Student: The target is a histidine triad (HIT) family protein from Micrococcales.

Target sequence: MSPSAPPACSFCDISNHRGEASVAVSDELTVAFMDAYPVAPGHVLIVPRRHVPSLDDLSPVEGAALWRMTRLIARRVKAKHAPAVNLHLSDGAEAEQDVSHVHMHVVPRQGDDAVVIELPGTRVSRDELDRVAASLAED

Starting antibody Fv, with heavy (HC) and light (LC) chains each numbered sequentially: VH: EVQLVQSGAEVKKPGESLKISCKGSGYGFTSNIIGWVRQMPGKGLEWMGIIGLNSGKKRYSPSFQGQVTISADKSISTAYLQWSSLKASDTAMYYCARSAAIRLYLKFWGQGTLVTVSS VL: DIQMTQSPSSLSASVGDRVTITCRASQSLIYLFNWYQQKPGKAPKLLIYANSNLQSGVPSRFSGSGSGTDFTLTISSLQPEDFATYYCQQSYLQRITFGQGTKVEVK

The predicted pose of the binder on its target:
């Protein structure tokens, strides 16, 4: 018997022309389409066409394609809609990934916009920074 | 563990000012988006606004724009809700909650601050 | 602004019943609904985020589903601790809107 079918995924449906979306740009490995629940006007999502649930499953070729599309979209947004962008990618439920299919957010930003995006920040000692850096340098 | 601790209940008269607080503790709070939610006695939940604790950048619900001031002091991980002149209709429970960063949903909630405004 | 209408506003049910609460958005663009439970005297608690994801610690008897403008919260077998008020919520352009609430009462 065949293995079970992949989980239902709206981003897979969009990537394979089975779902409704406003596609801005696509290539062989990626699709860029408009977020239906935007943080800001012009908010774009960029996904690999293959069902890739996490960065661990993203191949180097797919990663390069994802970044090339991200750069292209960011340039076009900055040319046409806003002077700046934020890029966000959440990998894992603890990082608030809400669809189990890798997706890059491109969020247009204006100087006086009402968009609220926050990153944590706590001062950490140099000794702690060195210890963590050493840990990350090991396999 | 992430916790949101709000200041205690308040009993006020119309025309008085008030500032209530929402203090976060536990790592992971210091840079999050805090939302304020009103619940009038026997009524549903009403979103008042959000604030980014680090930037101070905020967004108000249209119903509350100009009616309250939302502010923050990131040095003590605290968000504030403030009235310059209370009305009896401000009598309600006020909650703060931590929102998710990109899709705004309210993950962790404070215990609430009951504000009673009566002559 | 997007309006959120819950139905019913209240319902009576017995332990073991299947309970379904519906939330309808005023515009067809909405597909990321969140659901909260609130017991008397307590703060609301997140149950479901982004339509169908269970928040950590929420029992599997709770589920969310829906498409277009119509979304449902289902409790497959109501337990004594499930008598509460339930709220749907969405955000659009970082503006949050709650439904008016559905009170689930003991029959």
């Amino acid at each position: 018997m065949s293995p079970s079918a992949p989980p239902a995924c709206s981003f897979c449906d969009i990537s394979n022309h089975r779902g409704e979306a406003s596609v801005a740009v696509s290539d062989e490995l990626t699709v860029a389409f408009m977020d239906a629940y935007p943080v800001a006007p012009g908010h774009v999502l960029i996904v690999p066409r293959r069902h890739v649930p996490s960065l661990d499953d993203l191949s180097p070729v797919e990663g390069a394609a994802l970044w090339r599309m991200t750069r292209l979209i960011a340039r076009r947004v900055k040319a046409k809609h806003a002077p700046a962008v934020n890029l966000h990618l959440s990998d894992g439920a603890e990082a608030e990934q809400d669809v189990s299919h890798v997706h890059m957010h491109v969020v247009p930003r204006q100087g006086d916009d009402a968009v609220v995006i926050e990153l944590p920040g706590t001062r950490v000692s140099r000794d702690e920074l060195d210890r963590v850096a050493a840990s990350l340098a090991e396999d | 563990e992430v916790q949101l601790v709000q200041s205690g209940a308040e009993v006020k008269k119309p025309g008085e000012s008030l500032k209530i607080s929402c203090k976060g503790s536990g790592y992971g709070f210091t840079s999050n988006i805090i939302g304020w939610v009103r619940q009038m006695p026997g009524k549903g939940l009403e979103w008042m606004g959000i604030i980014g604790l680090n930037s101070g950048k905020k967004r108000y619900s249209p119903s509350f724009q100009g009616q309250v001031t939302i502010s923050a002091d990131k040095s003590i991980s605290t968000a504030y809700l403030q009235w310059s002149s209370l009305k009896a209709s401000d009598t309600a429970m006020y909650y703060c909650a931590r929102s998710a960063a990109i899709r705004l949903y309210l993950k962790f909630w404070g215990q609430g601050t009951l504000v009673t405004v009566s002559s | 602004d997007i309006q959120m209408t819950q139905s019913p506003s209240s319902l009576s049910a017995s332990v073991g019943d299947r309970v379904t609460i519906t939330c309808r958005a005023s515009q067809s663009l909405i597909y990321l609904f969140n659901w909260y439970q609130q017991k008397p005297g307590k703060a609301p608690k997140l149950l479901i985020y982004a339509n169908s994801n269970l928040q950590s610690g929420v029992p599997s008897r709770f589920s969310g589903s829906g498409s277009g403008t119509d979304f449902t919260l289902t409790i497959s077998s109501l337990q004594p601790e499930d008598f509460a008020t339930y709220y749907c919520q969405q955000s659009y352009l970082q503006r949050i809107t709650f439904g008016q609430g559905t009170k689930v009462e003991v029959k």

All structures and outcomes here are computed, with no affinity measurements behind them.

In the first trial, does HC S31->W damage the interface?

Tutor: Yes, predicted binding suffers. HC S31, in CDR-H1, only grazes target E118 and P120. Tryptophan rests against target E96 instead, while HC N54 loses its hydrogen bond to the target L119 backbone. The bulky ring may shift the neighboring loops. The starting design remains the current lead.

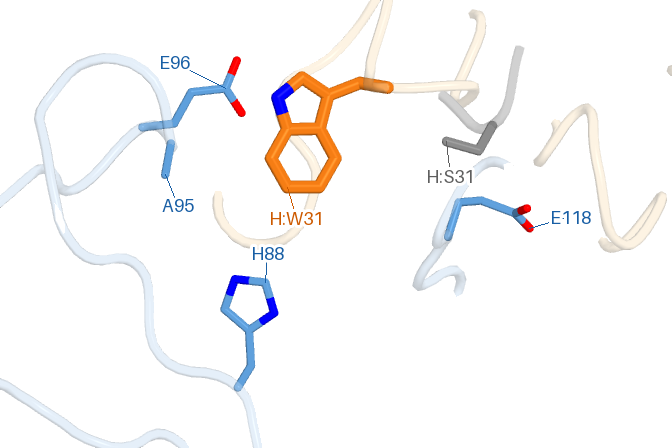
HC S31->W near target E96 and E118, with the old binder overlaid on the new pose, the old side chain gray, the new one orange and target residues blue. Each close-up shows one of several predicted models, with close polar atoms joined by dashes; only those that persist from model to model count as bonds in the text.

Student: Is HC Y105->F a gain or a loss?

Tutor: A predicted loss. This CDR-H3 tyrosine brushes target E96, and phenylalanine sits closer against it. But LC Y31 and L32 lose their backbone hydrogen bonds to target Y37, and HC K57 leaves target A114. The local contact doesn't explain these distant changes.

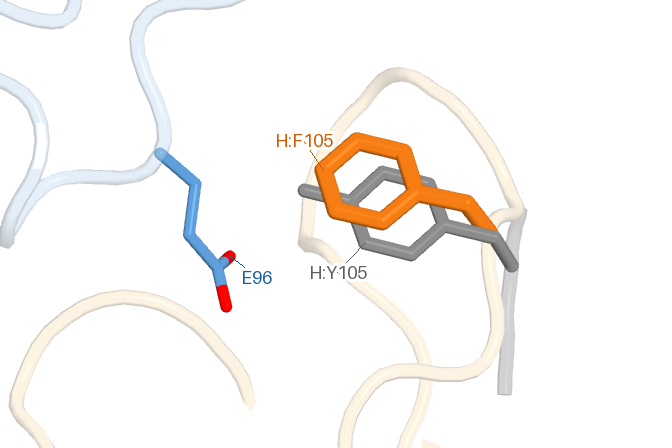
HC Y105->F beside target E96.

Student: Should HC Y105->E keep, gain or lose binding?

Tutor: It is expected to lose binding. Glutamate finds no lasting target contact, and the LC Y31 bond to target Y37 again disappears. Since both replacements fare worse, tyrosine may help position the loops, so it stays.

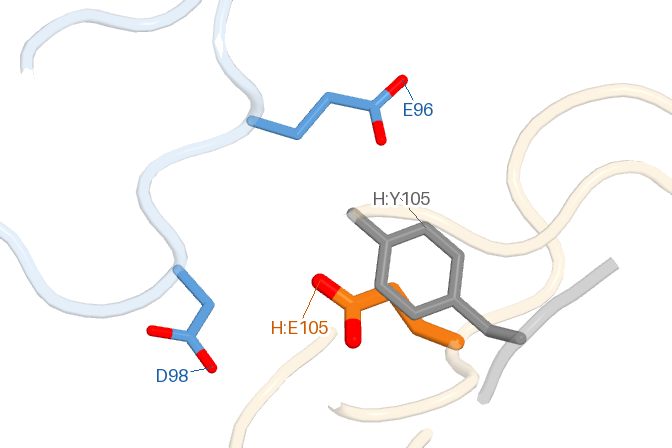
HC Y105->E with target E96 and D98.

Student: Good or bad for binding: HC N32->D/R59->P/A101->L with LC L29->F?

Tutor: Good, by prediction, and this becomes the current lead. In CDR-H1, HC N32 only skimmed target E118, whereas D32 bonds to it backbone to backbone and lies against L119 and P120. In CDR-H2, HC P59 gives up arginine's hydrogen bond to target A114 but touches both A114 and V116.

In CDR-H3, HC L101 keeps the backbone bond to target E96 and now reaches I117, E118 and L119, a largely hydrophobic stretch that plausibly suits leucine. LC F29 makes faint contact with target Y37, where leucine had nothing steady. HC T30 also gains a hydrogen bond to target E96. No single mutation can take the credit.

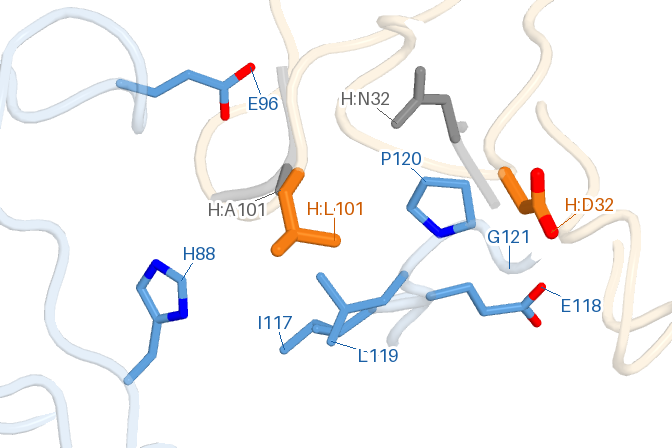
HC A101->L and N32->D with target H88, E96 and I117 through G121.

Student: Does LC Y31->P/L32->I/Y92->H/Q94->G harm the interface?

Tutor: Yes, predicted binding suffers badly. In the current lead, LC Y31, L32 and Y92 surround target Y37, while LC Q94 touches target V39 and V115 and hydrogen-bonds to the V116 backbone. The variant has no reliable modelled placement, so its contacts are unknown. Proline and glycine may disturb CDR-L1 and CDR-L3, but this trial cannot assign blame.

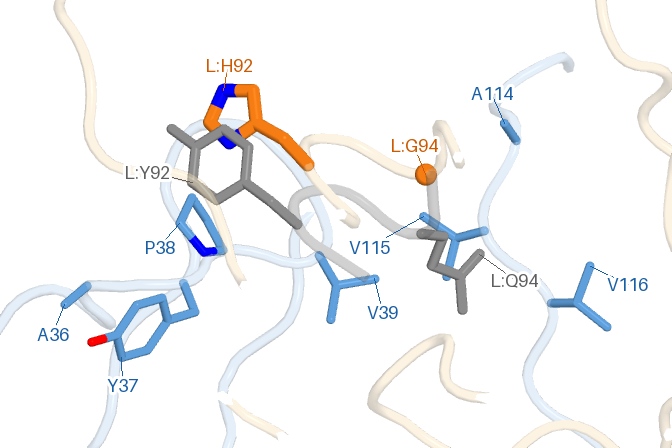
LC Q94->G and Y92->H with target A36 through V39 and A114 through V116.

Student: Would you call LC Y31->H a gain or a loss?

Tutor: A gain in the model, and it is carried into the current lead. Tyrosine rested against target Y37, and histidine keeps that contact while adding A36. The smaller ring may fit more snugly against this target loop.

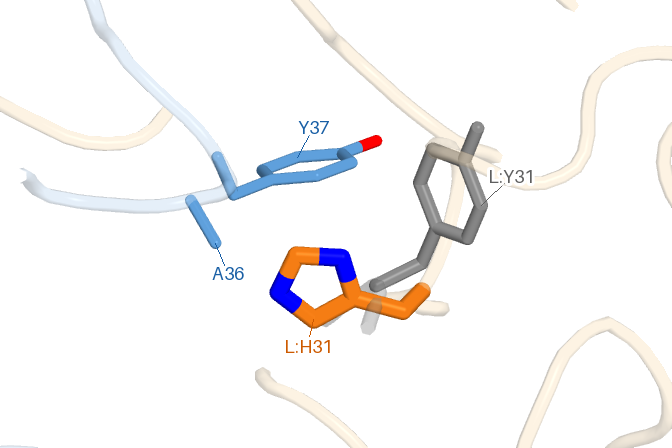
LC Y31->H beside target A36 and Y37.

Student: Is LC L32->I expected to keep, gain or lose binding?

Tutor: To lose a great deal, so leucine stays. LC L32 presses against target Y37 and bonds to it through the backbone, whereas isoleucine hardly reaches it. LC S91 and Y92 lose their backbone bonds to that tyrosine too. Branching nearer the backbone probably distorts its niche. This mutation could by itself account for the earlier LC combination's predicted loss.

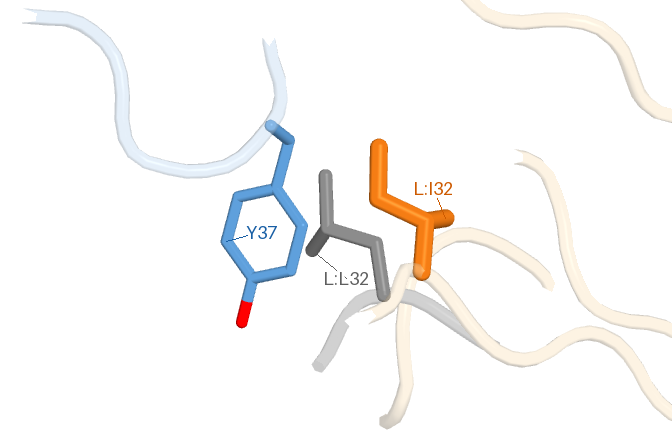
LC L32->I beside target Y37.

Student: What about HC S31->G/I33->L/A100->Y/I102->S, good or bad?

Tutor: Very bad, as predicted, with no trustworthy pose. In the current lead, HC S31 is peripheral, while HC I33 meets target V116, HC A100 meets target E96, and HC I102 lies against target H88 and I117. Serine may sacrifice hydrophobic contact and tyrosine may crowd a small site, though neither is isolated.

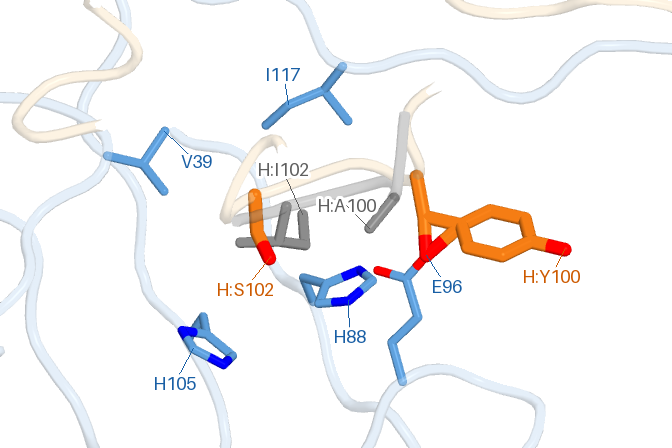
HC I102->S and A100->Y with target H88, E96, H105 and I117.

Student: Is the interface damaged by HC Y27->A/F29->L/I102->A with LC Q90->T?

Tutor: Yes, expected binding falls sharply, and the complex cannot be modelled with confidence. HC Y27 and F29 only graze target T122 and P120, but may support CDR-H1. LC Q90 hydrogen-bonds to target Y37, which threonine may be too short to reach. HC I102 shrinks again, hinting that its bulk matters without proving it.

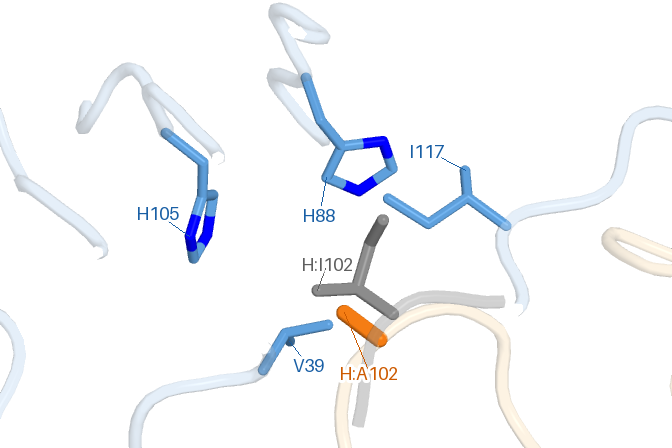
HC I102->A with target V39, H88, H105 and I117.

Student: Gain or loss for HC F29->N/S31->P/L101->Q with LC Q94->D?

Tutor: A large predicted loss, with the binder's placement uncertain. HC F29 and S31 make little target contact, though their replacements might reshape CDR-H1. Glutamine puts a polar group where HC L101 meets target H88, I117 and L119. Aspartate brings charge to where LC Q94 meets target V39 and V115. Any of these could contribute.

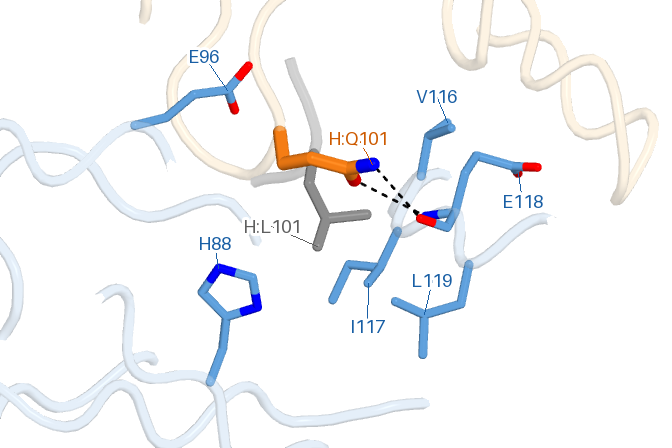
HC L101->Q with target H88, E96 and V116 through L119.

Student: Does HC D32->E keep, gain or lose binding?

Tutor: It is predicted to lose heavily. The backbone bond to target E118 and the contacts with L119 and P120 give way to a glancing touch on E118. HC I33 gains contact with target E118, but HC L53 loses its bond there and HC T30 releases target E96. The charge is unchanged, so the extra length probably upsets the close backbone pairing.

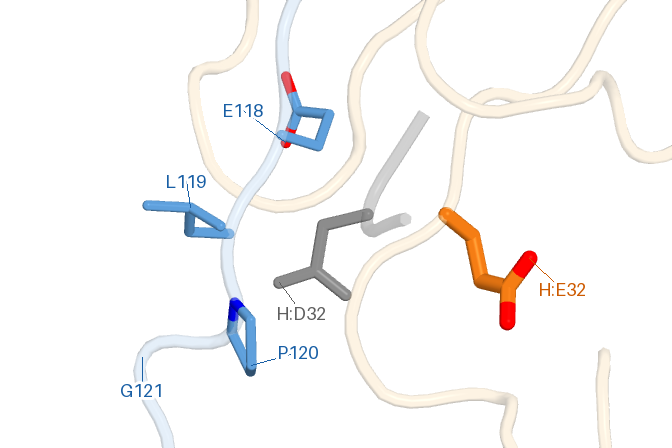
HC D32->E beside target E118 through G121.

Student: Is LC I30->R good or bad?

Tutor: Very bad in the prediction. Arginine trades isoleucine's contact with target Y37 for a salt bridge to target E20. HC I33 picks up target E118, but HC T30 loses target E96 and HC D32 loses its backbone bond to target E118. Reaching for the new partner may tilt the whole antibody.

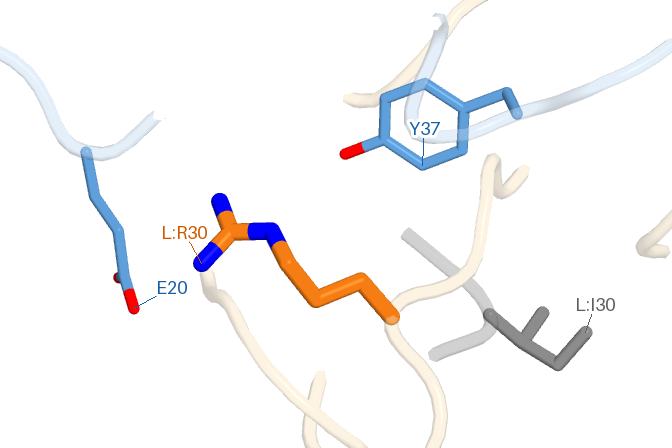
LC I30->R with target E20 and Y37.

Student: Does HC N54->D/R103->T with LC Y49->H/L93->F hurt the interface?

Tutor: Yes, modelled binding suffers severely, and no dependable pose emerges. HC N54 bonds through its backbone to target E118, which aspartate might repel. Threonine cannot reproduce the HC R103 salt bridge to target D35. LC L93 fits against target P38, A40 and P41, where phenylalanine may be too big, and framework LC Y49 is marginal to the interface. Their separate effects are unknown.

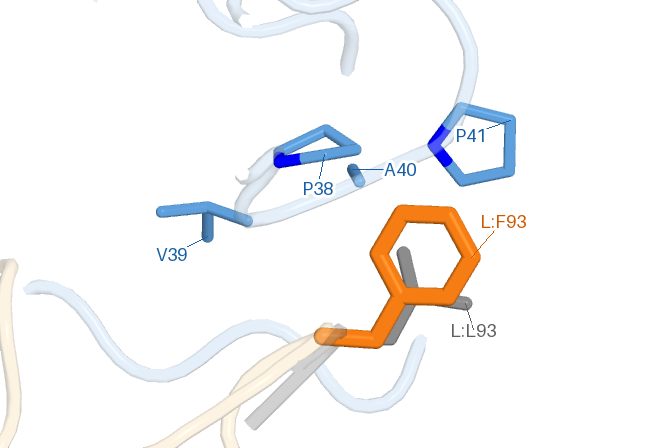
LC L93->F beside target P38 through P41.

Student: Is HC S31->A/I33->V/P59->K/R103->L a gain or a loss?

Tutor: A large computed loss. HC A31 stays peripheral, HC V33 keeps target V116 and adds E118, and HC K59 keeps target A114 but loses V116. HC L103 touches target Y37, without arginine's bond to its backbone or the salt bridge to D35. The HC T30 and D32 bonds to target E96 and E118 also vanish. Losing arginine is a plausible cause, but it is never tested alone.

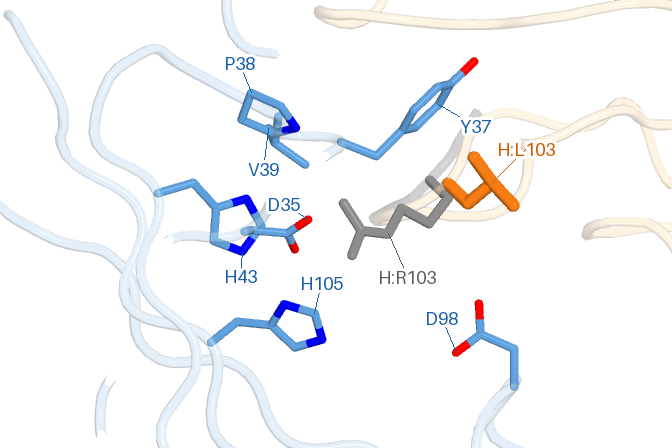
HC R103->L with target D35, Y37, H43 and D98.

Student: Which design comes out best, and what does this target want?

Tutor: The best carries HC N32->D/R59->P/A101->L and LC L29->F/Y31->H, and is predicted to bind far better than the start, with a confidently modelled interface.

Final sequence: VH: EVQLVQSGAEVKKPGESLKISCKGSGYGFTSDIIGWVRQMPGKGLEWMGIIGLNSGKKPYSPSFQGQVTISADKSISTAYLQWSSLKASDTAMYYCARSALIRLYLKFWGQGTLVTVSS VL: DIQMTQSPSSLSASVGDRVTITCRASQSFIHLFNWYQQKPGKAPKLLIYANSNLQSGVPSRFSGSGSGTDFTLTISSLQPEDFATYYCQQSYLQRITFGQGTKVEVK

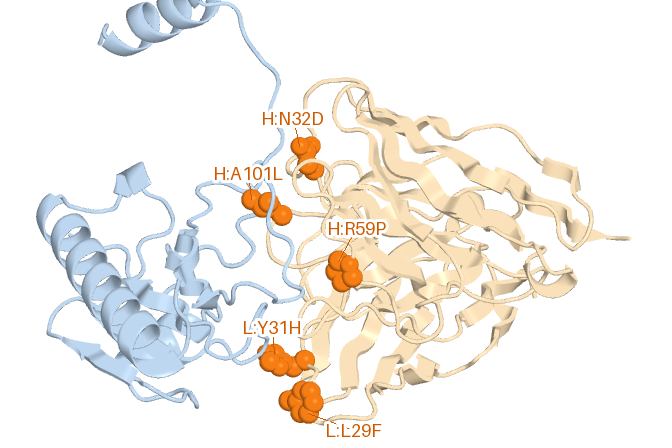
The final complex, with the target pale blue, the binder pale orange and side chains that differ from the start as orange spheres.

The predictions favor enclosing target Y37 with hydrophobic LC I30, unaltered leucine at LC 32, a compact ring at LC 31 and hydrogen bonds from LC Q90, S91 and Y92. LC L93 and Q94 extend that grip across target P38 to P41 and V115 to V116.

They also favor a short aspartate at HC 32 for backbone pairing with target E118, which HC L53, N54 and S55 bond to as well. With less direct evidence, they favor nonpolar HC I33 and P59 at target V116, and HC L101 and I102 at target H88 and I117. Positive HC K57, R103 and K107 pair with target D113, D35 and E96, respectively.

They disfavor tryptophan at HC 31, replacing HC Y105, and any new contact, even a salt bridge, that costs the existing hold on target Y37 or E118.